Biochemist: The target is a SixA phosphatase family protein from Thermoproteaceae, possibly one domain of it.

Target sequence: MAEVLHSGKARARQTAEIFSRRLGAPVRKVDGLAPNDDPRIWASRAEALAADVMLVGHLPHLSRLASLLLVGDPQREVVKFRYSGVARLERGEAGWRLAWYVTPDIAP

Starting nanobody, numbered sequentially along its chain: QVQLQESGGGLVQAGGSLRLSCTYSGQSFSNYYMGWFRQAPGKERETVATIASYDGYAQYADAVKGRFTISRDNAKDTVYLEMNSLKPEDTAVYYCASRSATRLGGYYDNWGQGTQVTVSS

Co-folded model of the target and the binder:
Amino acid sequence: MAEVLHSGKARARQTAEIFSRRLGAPVRKVDGLAPNDDPRIWASRAEALAADVMLVGHLPHLSRLASLLLVGDPQREVVKFRYSGVARLERGEAGWRLAWYVTPDIAP
Amino acid sequence: QVQLQESGGGLVQAGGSLRLSCTYSGQSFSNYYMGWFRQAPGKERETVATIASYDGYAQYADAVKGRFTISRDNAKDTVYLEMNSLKPEDTAVYYCASRSATRLGGYYDNWGQGTQVTVSS
């Protein structure tokens, strides 16, 4: 894990700092993770990733982003995020897939 | 048919700078993710920097953060790599590559022929 990126809002920053310590990865504020930001911003950035990152953000944005990557439609919910859930998405030859989804109380 | 041509490589002393260019020939340059990659003799090719198609967000390998800058000019169908504070370990053939942004996922599948960068002590 190269970085933990967050929206800058207090809850997201605090969560990102907890994961940074557990994963041994630096934390950084980025634009584009606010609750109502355009999901195409981070969809395009994710498609261009040079390394693995964790994005710490908010609903509905995270749900729309996951839907856009997984099925190409930000309005078609395919991951139902619950409080503090973590989803791993992987980019492959044929598209993106959901590798796993966990809550923080069972996350590694 | 997409073609990529790198230029701007050469010999430079450690601490020096170079600017690489990659010209894209084809349709719809703005619909492509672009990246710079490098391969040193006897090593596997590695990612140097990538740039998103939607907003030009740049991402870098750890080894080059703070020293290299990727940018793109959609009006000239060109992507650049500004390389500053060069080190001998940056010596490699540098490749430009593209990947379509109109589909989800996939690999970089269009590659240039490469340009040599040599950094002497």

Where is the site?

Structural biologist: It centres on the target helix bearing Ser44, Arg45, Glu47 and Ala48, and extends to Leu69 and the stretch from Arg91 to Glu93. All structures and binding effects here are computed predictions, not measurements.

Biochemist: Each swap goes into the baseline, the best nanobody so far. Does G106F strengthen its hold?

Structural biologist: No, predicted binding gets far weaker. Gly106 in CDR3 makes a backbone-to-backbone hydrogen bond with target Gly92. The mutant cannot be placed reliably; a ring may obstruct that close approach.

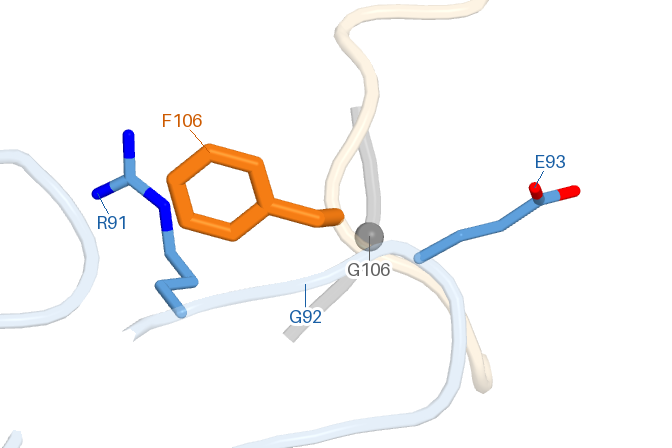
G106F on the baseline pose beside target Arg91, Gly92 and Glu93, with the old residue gray, the new orange and the target blue. Each close-up shows one of several predicted models, with close polar atoms joined by dashes; only those that persist from model to model count as bonds in the text.

Biochemist: Does D55T make a better or worse binder?

Structural biologist: A far worse one, as modelled. Asp55 in CDR2 forms a salt bridge with target Arg45. Threonine lacks the charge, and no dependable pose emerges.

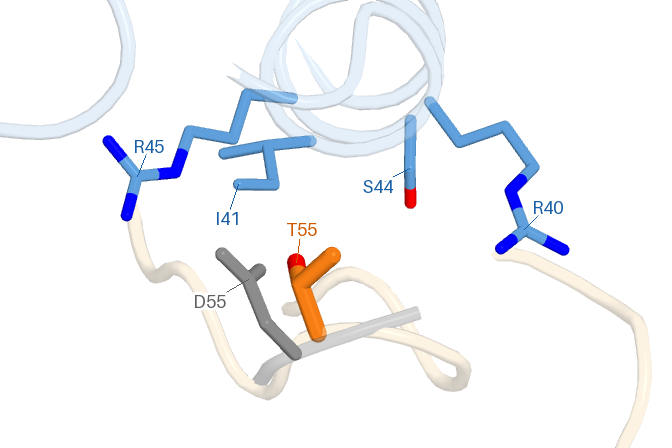
D55T on the baseline pose near target Ile41 and Arg45.

Biochemist: Does L104R give the target a stronger partner?

Structural biologist: Yes, a stronger predicted partner, and the new baseline. Leu104 in CDR3 rests against target Leu69. Arginine keeps that contact, reaches target Val71 and Gly72, and hydrogen-bonds to the Leu69 and Leu70 backbone, whose carbonyls probably suit its donor groups. Binder Gly106 and Tyr108 also gain hydrogen bonds.

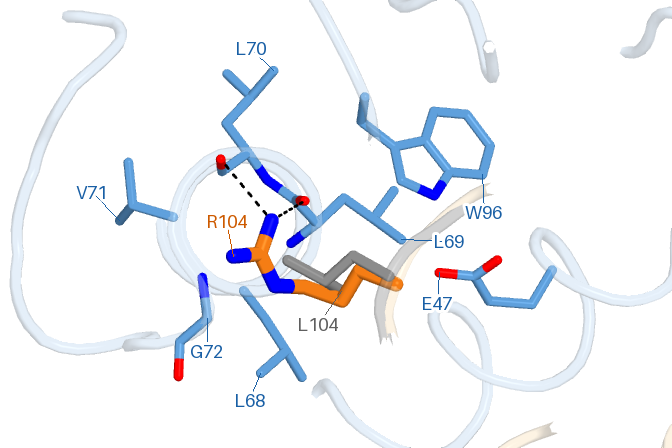
L104R beside target Leu69, Leu70, Val71 and Gly72.

Biochemist: How would you categorise Y54S?

Structural biologist: Predicted affinity-enhancing, so it stays. Tyr54 in CDR2 lies against target Ile41 and Ser44, bonding to Ser44 through its backbone. Serine gives up the packing but still hydrogen-bonds to Ser44, suggesting a small polar group fits more comfortably.

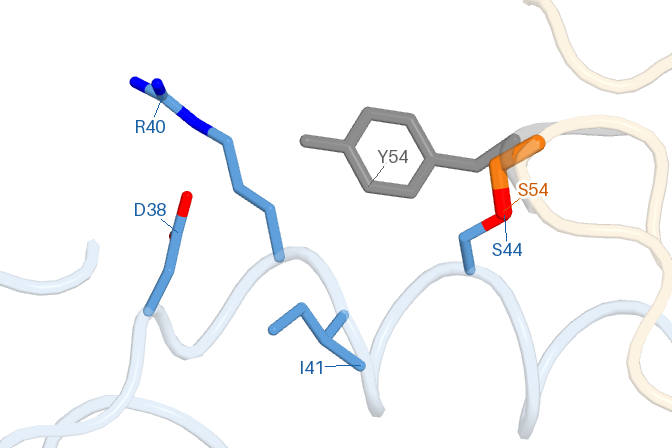
Y54S near target Ile41 and Ser44.

Biochemist: Does R99P strengthen binding?

Structural biologist: No, computed binding gets weaker. Arg99 in CDR3 holds target Glu47 by a salt bridge and a hydrogen bond to its backbone. Proline's side chain can supply neither and makes no lasting contact. Binder Arg103 and Arg104 also lose contacts, although Gly106 gains one.

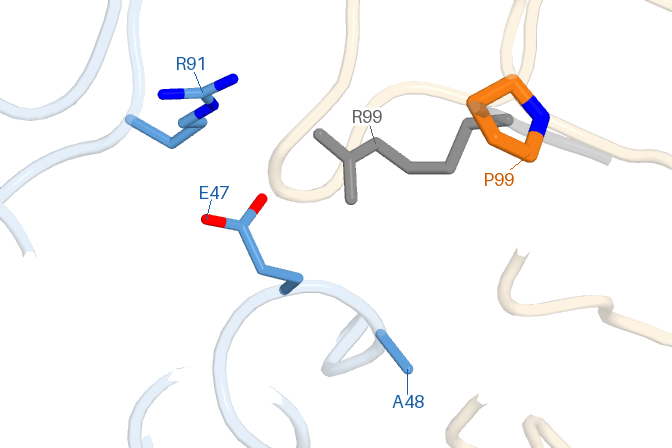
R99P near target Glu47, Ala48 and Arg91.

Biochemist: Is the binder better or worse with R103P?

Structural biologist: Far worse, by prediction. Arg103 in CDR3 hydrogen-bonds to the backbone of target Glu93. The mutant's placement is uncertain; proline may both remove that bond and distort the loop.

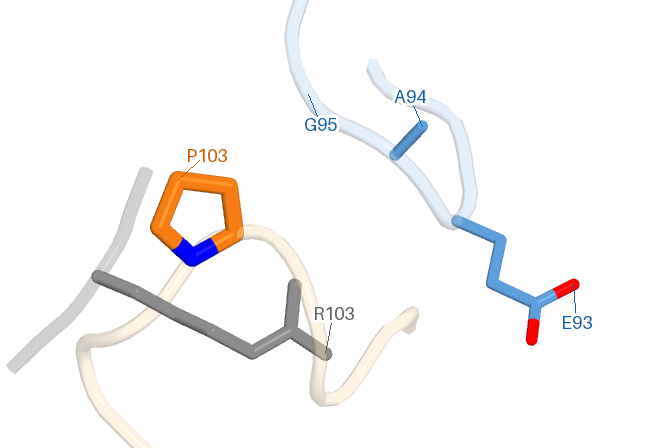
R103P on the baseline pose near target Glu93, Ala94 and Gly95.

Biochemist: Is the A52V mutant a stronger partner?

Structural biologist: No, a weaker one is expected. Ala52 in CDR2 only grazes target Ser44, Arg45 and Ala48. Valine presses against the first two, and binder Tyr33 gains packing, but binder Ser54, Asp55 and Arg103 lose contacts. The added bulk seems to unsettle the fit.

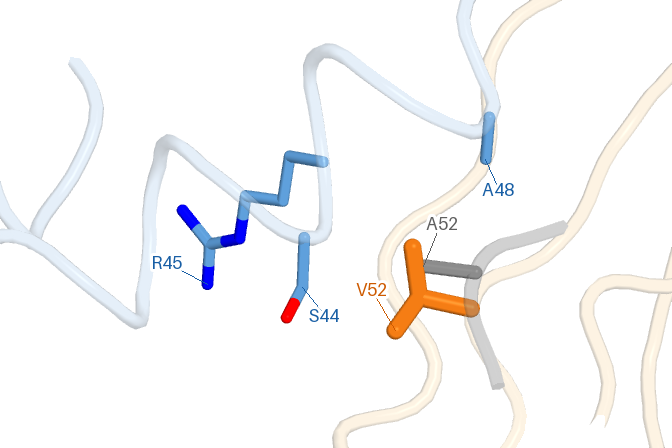
A52V beside target Ser44, Arg45 and Ala48.

Biochemist: Which category does D55E fall into?

Structural biologist: Strongly affinity-reducing in the model. Glutamate keeps the salt bridge and packing with target Arg45, yet binder Gln59 loses its hold on target Ala50 and Ala51. The longer side chain may shift CDR2, so charge alone appears insufficient.

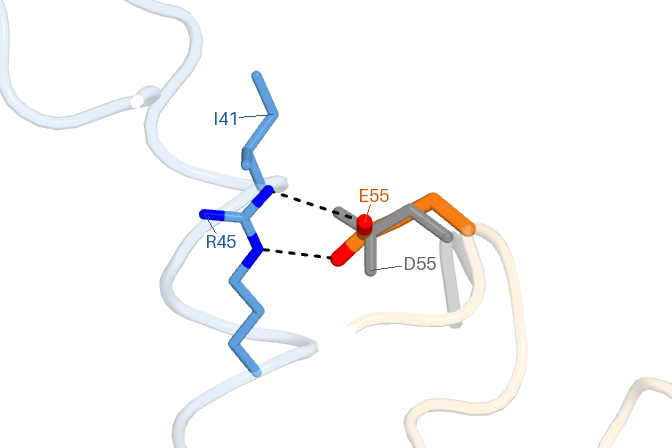
D55E beside target Ile41 and Arg45.

Biochemist: Does Y108L tighten the hold?

Structural biologist: No, predicted binding gets much weaker. Tyr108 in CDR3 leans on target Ala48 and hydrogen-bonds to its backbone. Leucine has neither ring nor hydroxyl, which may be why no credible complex results.

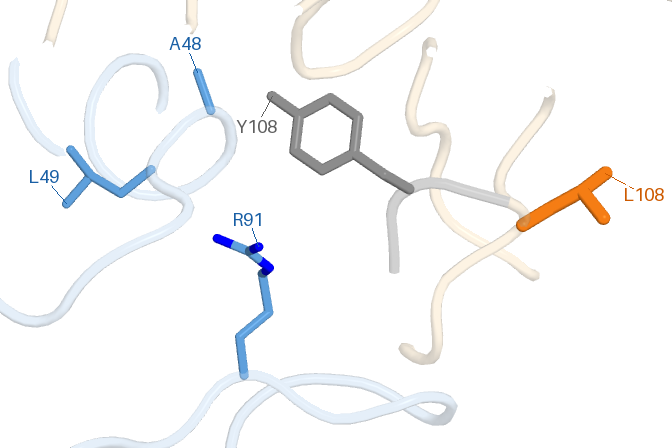
Y108L on the baseline pose near target Ala48, Leu49 and Arg91.

Biochemist: Better or worse with Y107F?

Structural biologist: Neither; predicted binding stays comparable, and the baseline keeps tyrosine. Both rings at this CDR3 position cover target Gly92 and Glu93, so the hydroxyl seems dispensable. Binder Asp55 loses its packing on target Arg45 without evident cost.

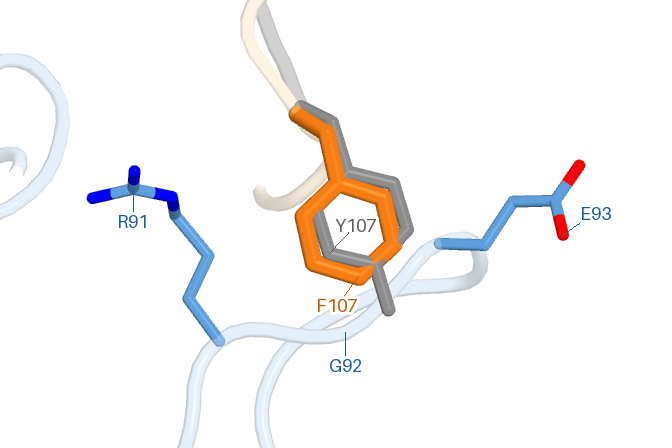
Y107F beside target Gly92 and Glu93.

Biochemist: Does D55G offer a stronger partner?

Structural biologist: No, a far weaker one, as computed. Glycine removes the side chain that packs and pairs with target Arg45, and the pose becomes unreliable. Taken with threonine and glutamate, this suggests both charge and length matter.

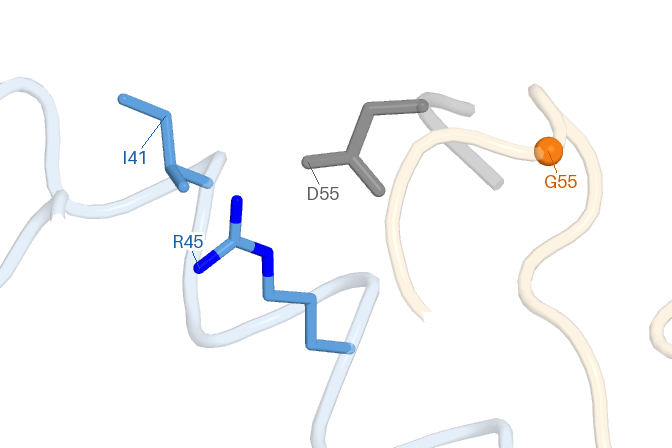
D55G on the baseline pose near target Ile41 and Arg45.

Biochemist: How would you class G105E?

Structural biologist: As sharply reducing predicted affinity. The backbone of Gly105 in CDR3 hydrogen-bonds to target Glu47. The mutant has no trustworthy placement, but glutamate could crowd this spot and repel that acidic residue.

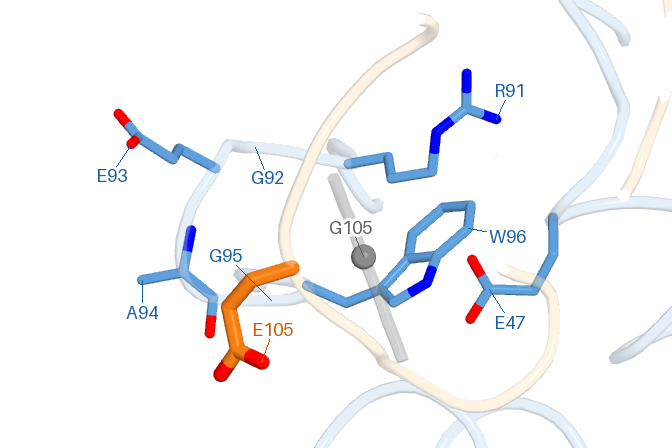
G105E on the baseline pose near target Glu47, Arg91 and Trp96.

Biochemist: Does R99K strengthen the grip?

Structural biologist: Yes, it strengthens modelled binding and joins the baseline. Lysine preserves both interactions with target Glu47 and adds packing against target Arg91. That like charge remains close, but lysine's smaller tip may fit beside it more easily.

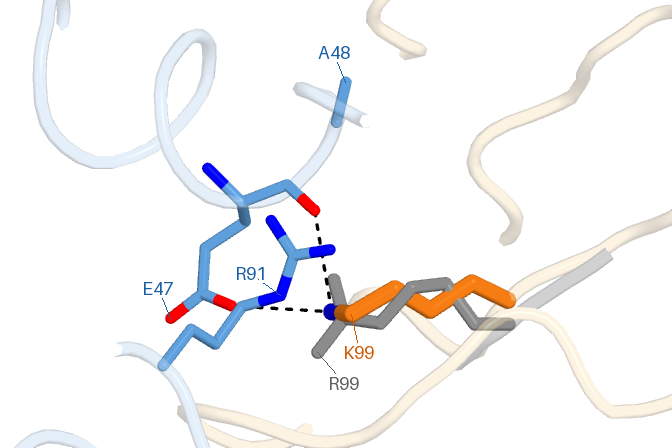
R99K beside target Glu47 and Arg91.

Biochemist: On this baseline, does G106F make a better or worse binder?

Structural biologist: Again a far worse one, by prediction. Phenylalanine touches target Arg91 but forfeits glycine's backbone hydrogen bonds to Arg91 and Gly92. Binder Gln59 and Lys99 lose contacts too. Ring packing apparently cannot replace the close backbone fit.

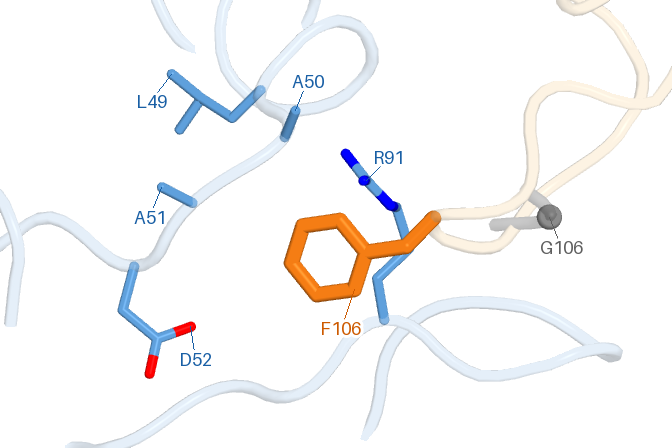
G106F near target Ala50, Ala51 and Arg91, with the baseline laid onto the mutant's pose.

Biochemist: Does Y33V give a stronger partner?

Structural biologist: No, an equivalent one is predicted, so tyrosine stays. Tyr33 in CDR1 hydrogen-bonds to target Ser44 and sits against Glu47 and Ala48. Valine keeps only the packing. Binder Ser54 also loses its bond to target Ser44, while binder Ala52 gains contact with target Arg45, perhaps compensating.

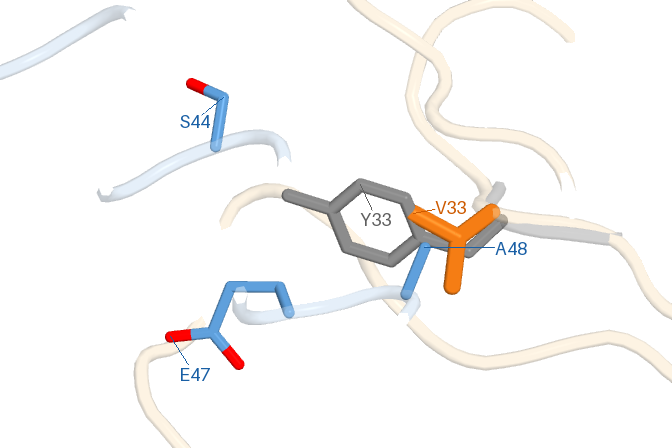
Y33V beside target Ser44, Glu47 and Ala48.

Biochemist: And the category for Y33D?

Structural biologist: Predicted affinity-enhancing, and it is kept. Aspartate touches only target Ala48, and the bonds from binder positions 33 and 54 to target Ser44 disappear, while binder Lys99 gains packing on target Glu47. The contacts don't clearly explain the gain; perhaps the negative charge, which valine lacks, helps position Lys99.

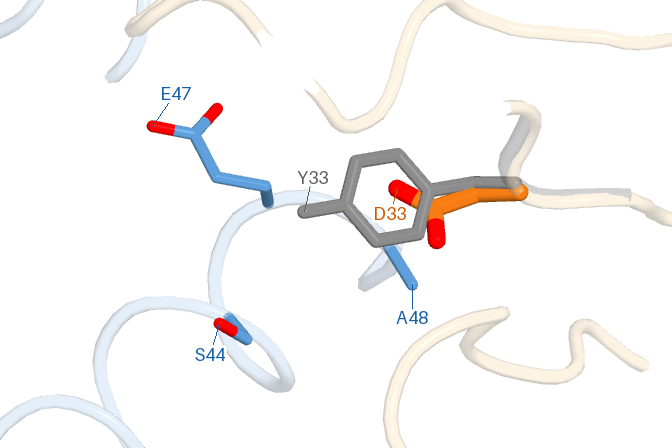
Y33D beside target Ser44, Glu47 and Ala48.

Biochemist: Which design comes out best overall?

Structural biologist: Y33D+Y54S+R99K+L104R, predicted to bind far better than the starting nanobody, with a confidently modelled interface.

Its sequence: QVQLQESGGGLVQAGGSLRLSCTYSGQSFSNYDMGWFRQAPGKERETVATIASSDGYAQYADAVKGRFTISRDNAKDTVYLEMNSLKPEDTAVYYCASKSATRRGGYYDNWGQGTQVTVSS

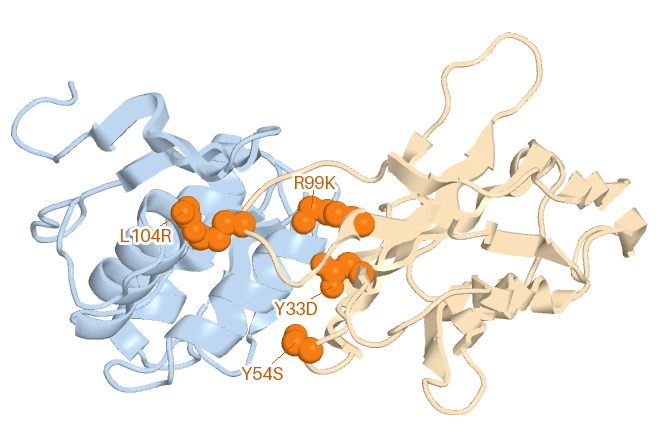
The final complex, with the target pale blue, the binder pale orange and the Y33D+Y54S+R99K+L104R side chains as orange spheres.

Biochemist: What does this target want from a binder?

Structural biologist: The predictions favor a CDR3 that hydrogen-bonds to exposed target backbone: binder Arg104 to target Leu69 and Leu70, binder Arg103 to target Glu93, and binder Tyr108 to target Ala48. They favor glycine at binder positions 105 and 106, and either tyrosine or phenylalanine at 107.

Along the helix, they favor charges of the right shape, with binder Asp55 facing target Arg45 and binder Lys99 facing target Glu47, alongside compact binder residues: Asp33, Ala52 and Ser54. They argue against proline at binder positions 99 and 103, added bulk at 52, 105 or 106, leucine at 108, and lengthening or neutralising Asp55.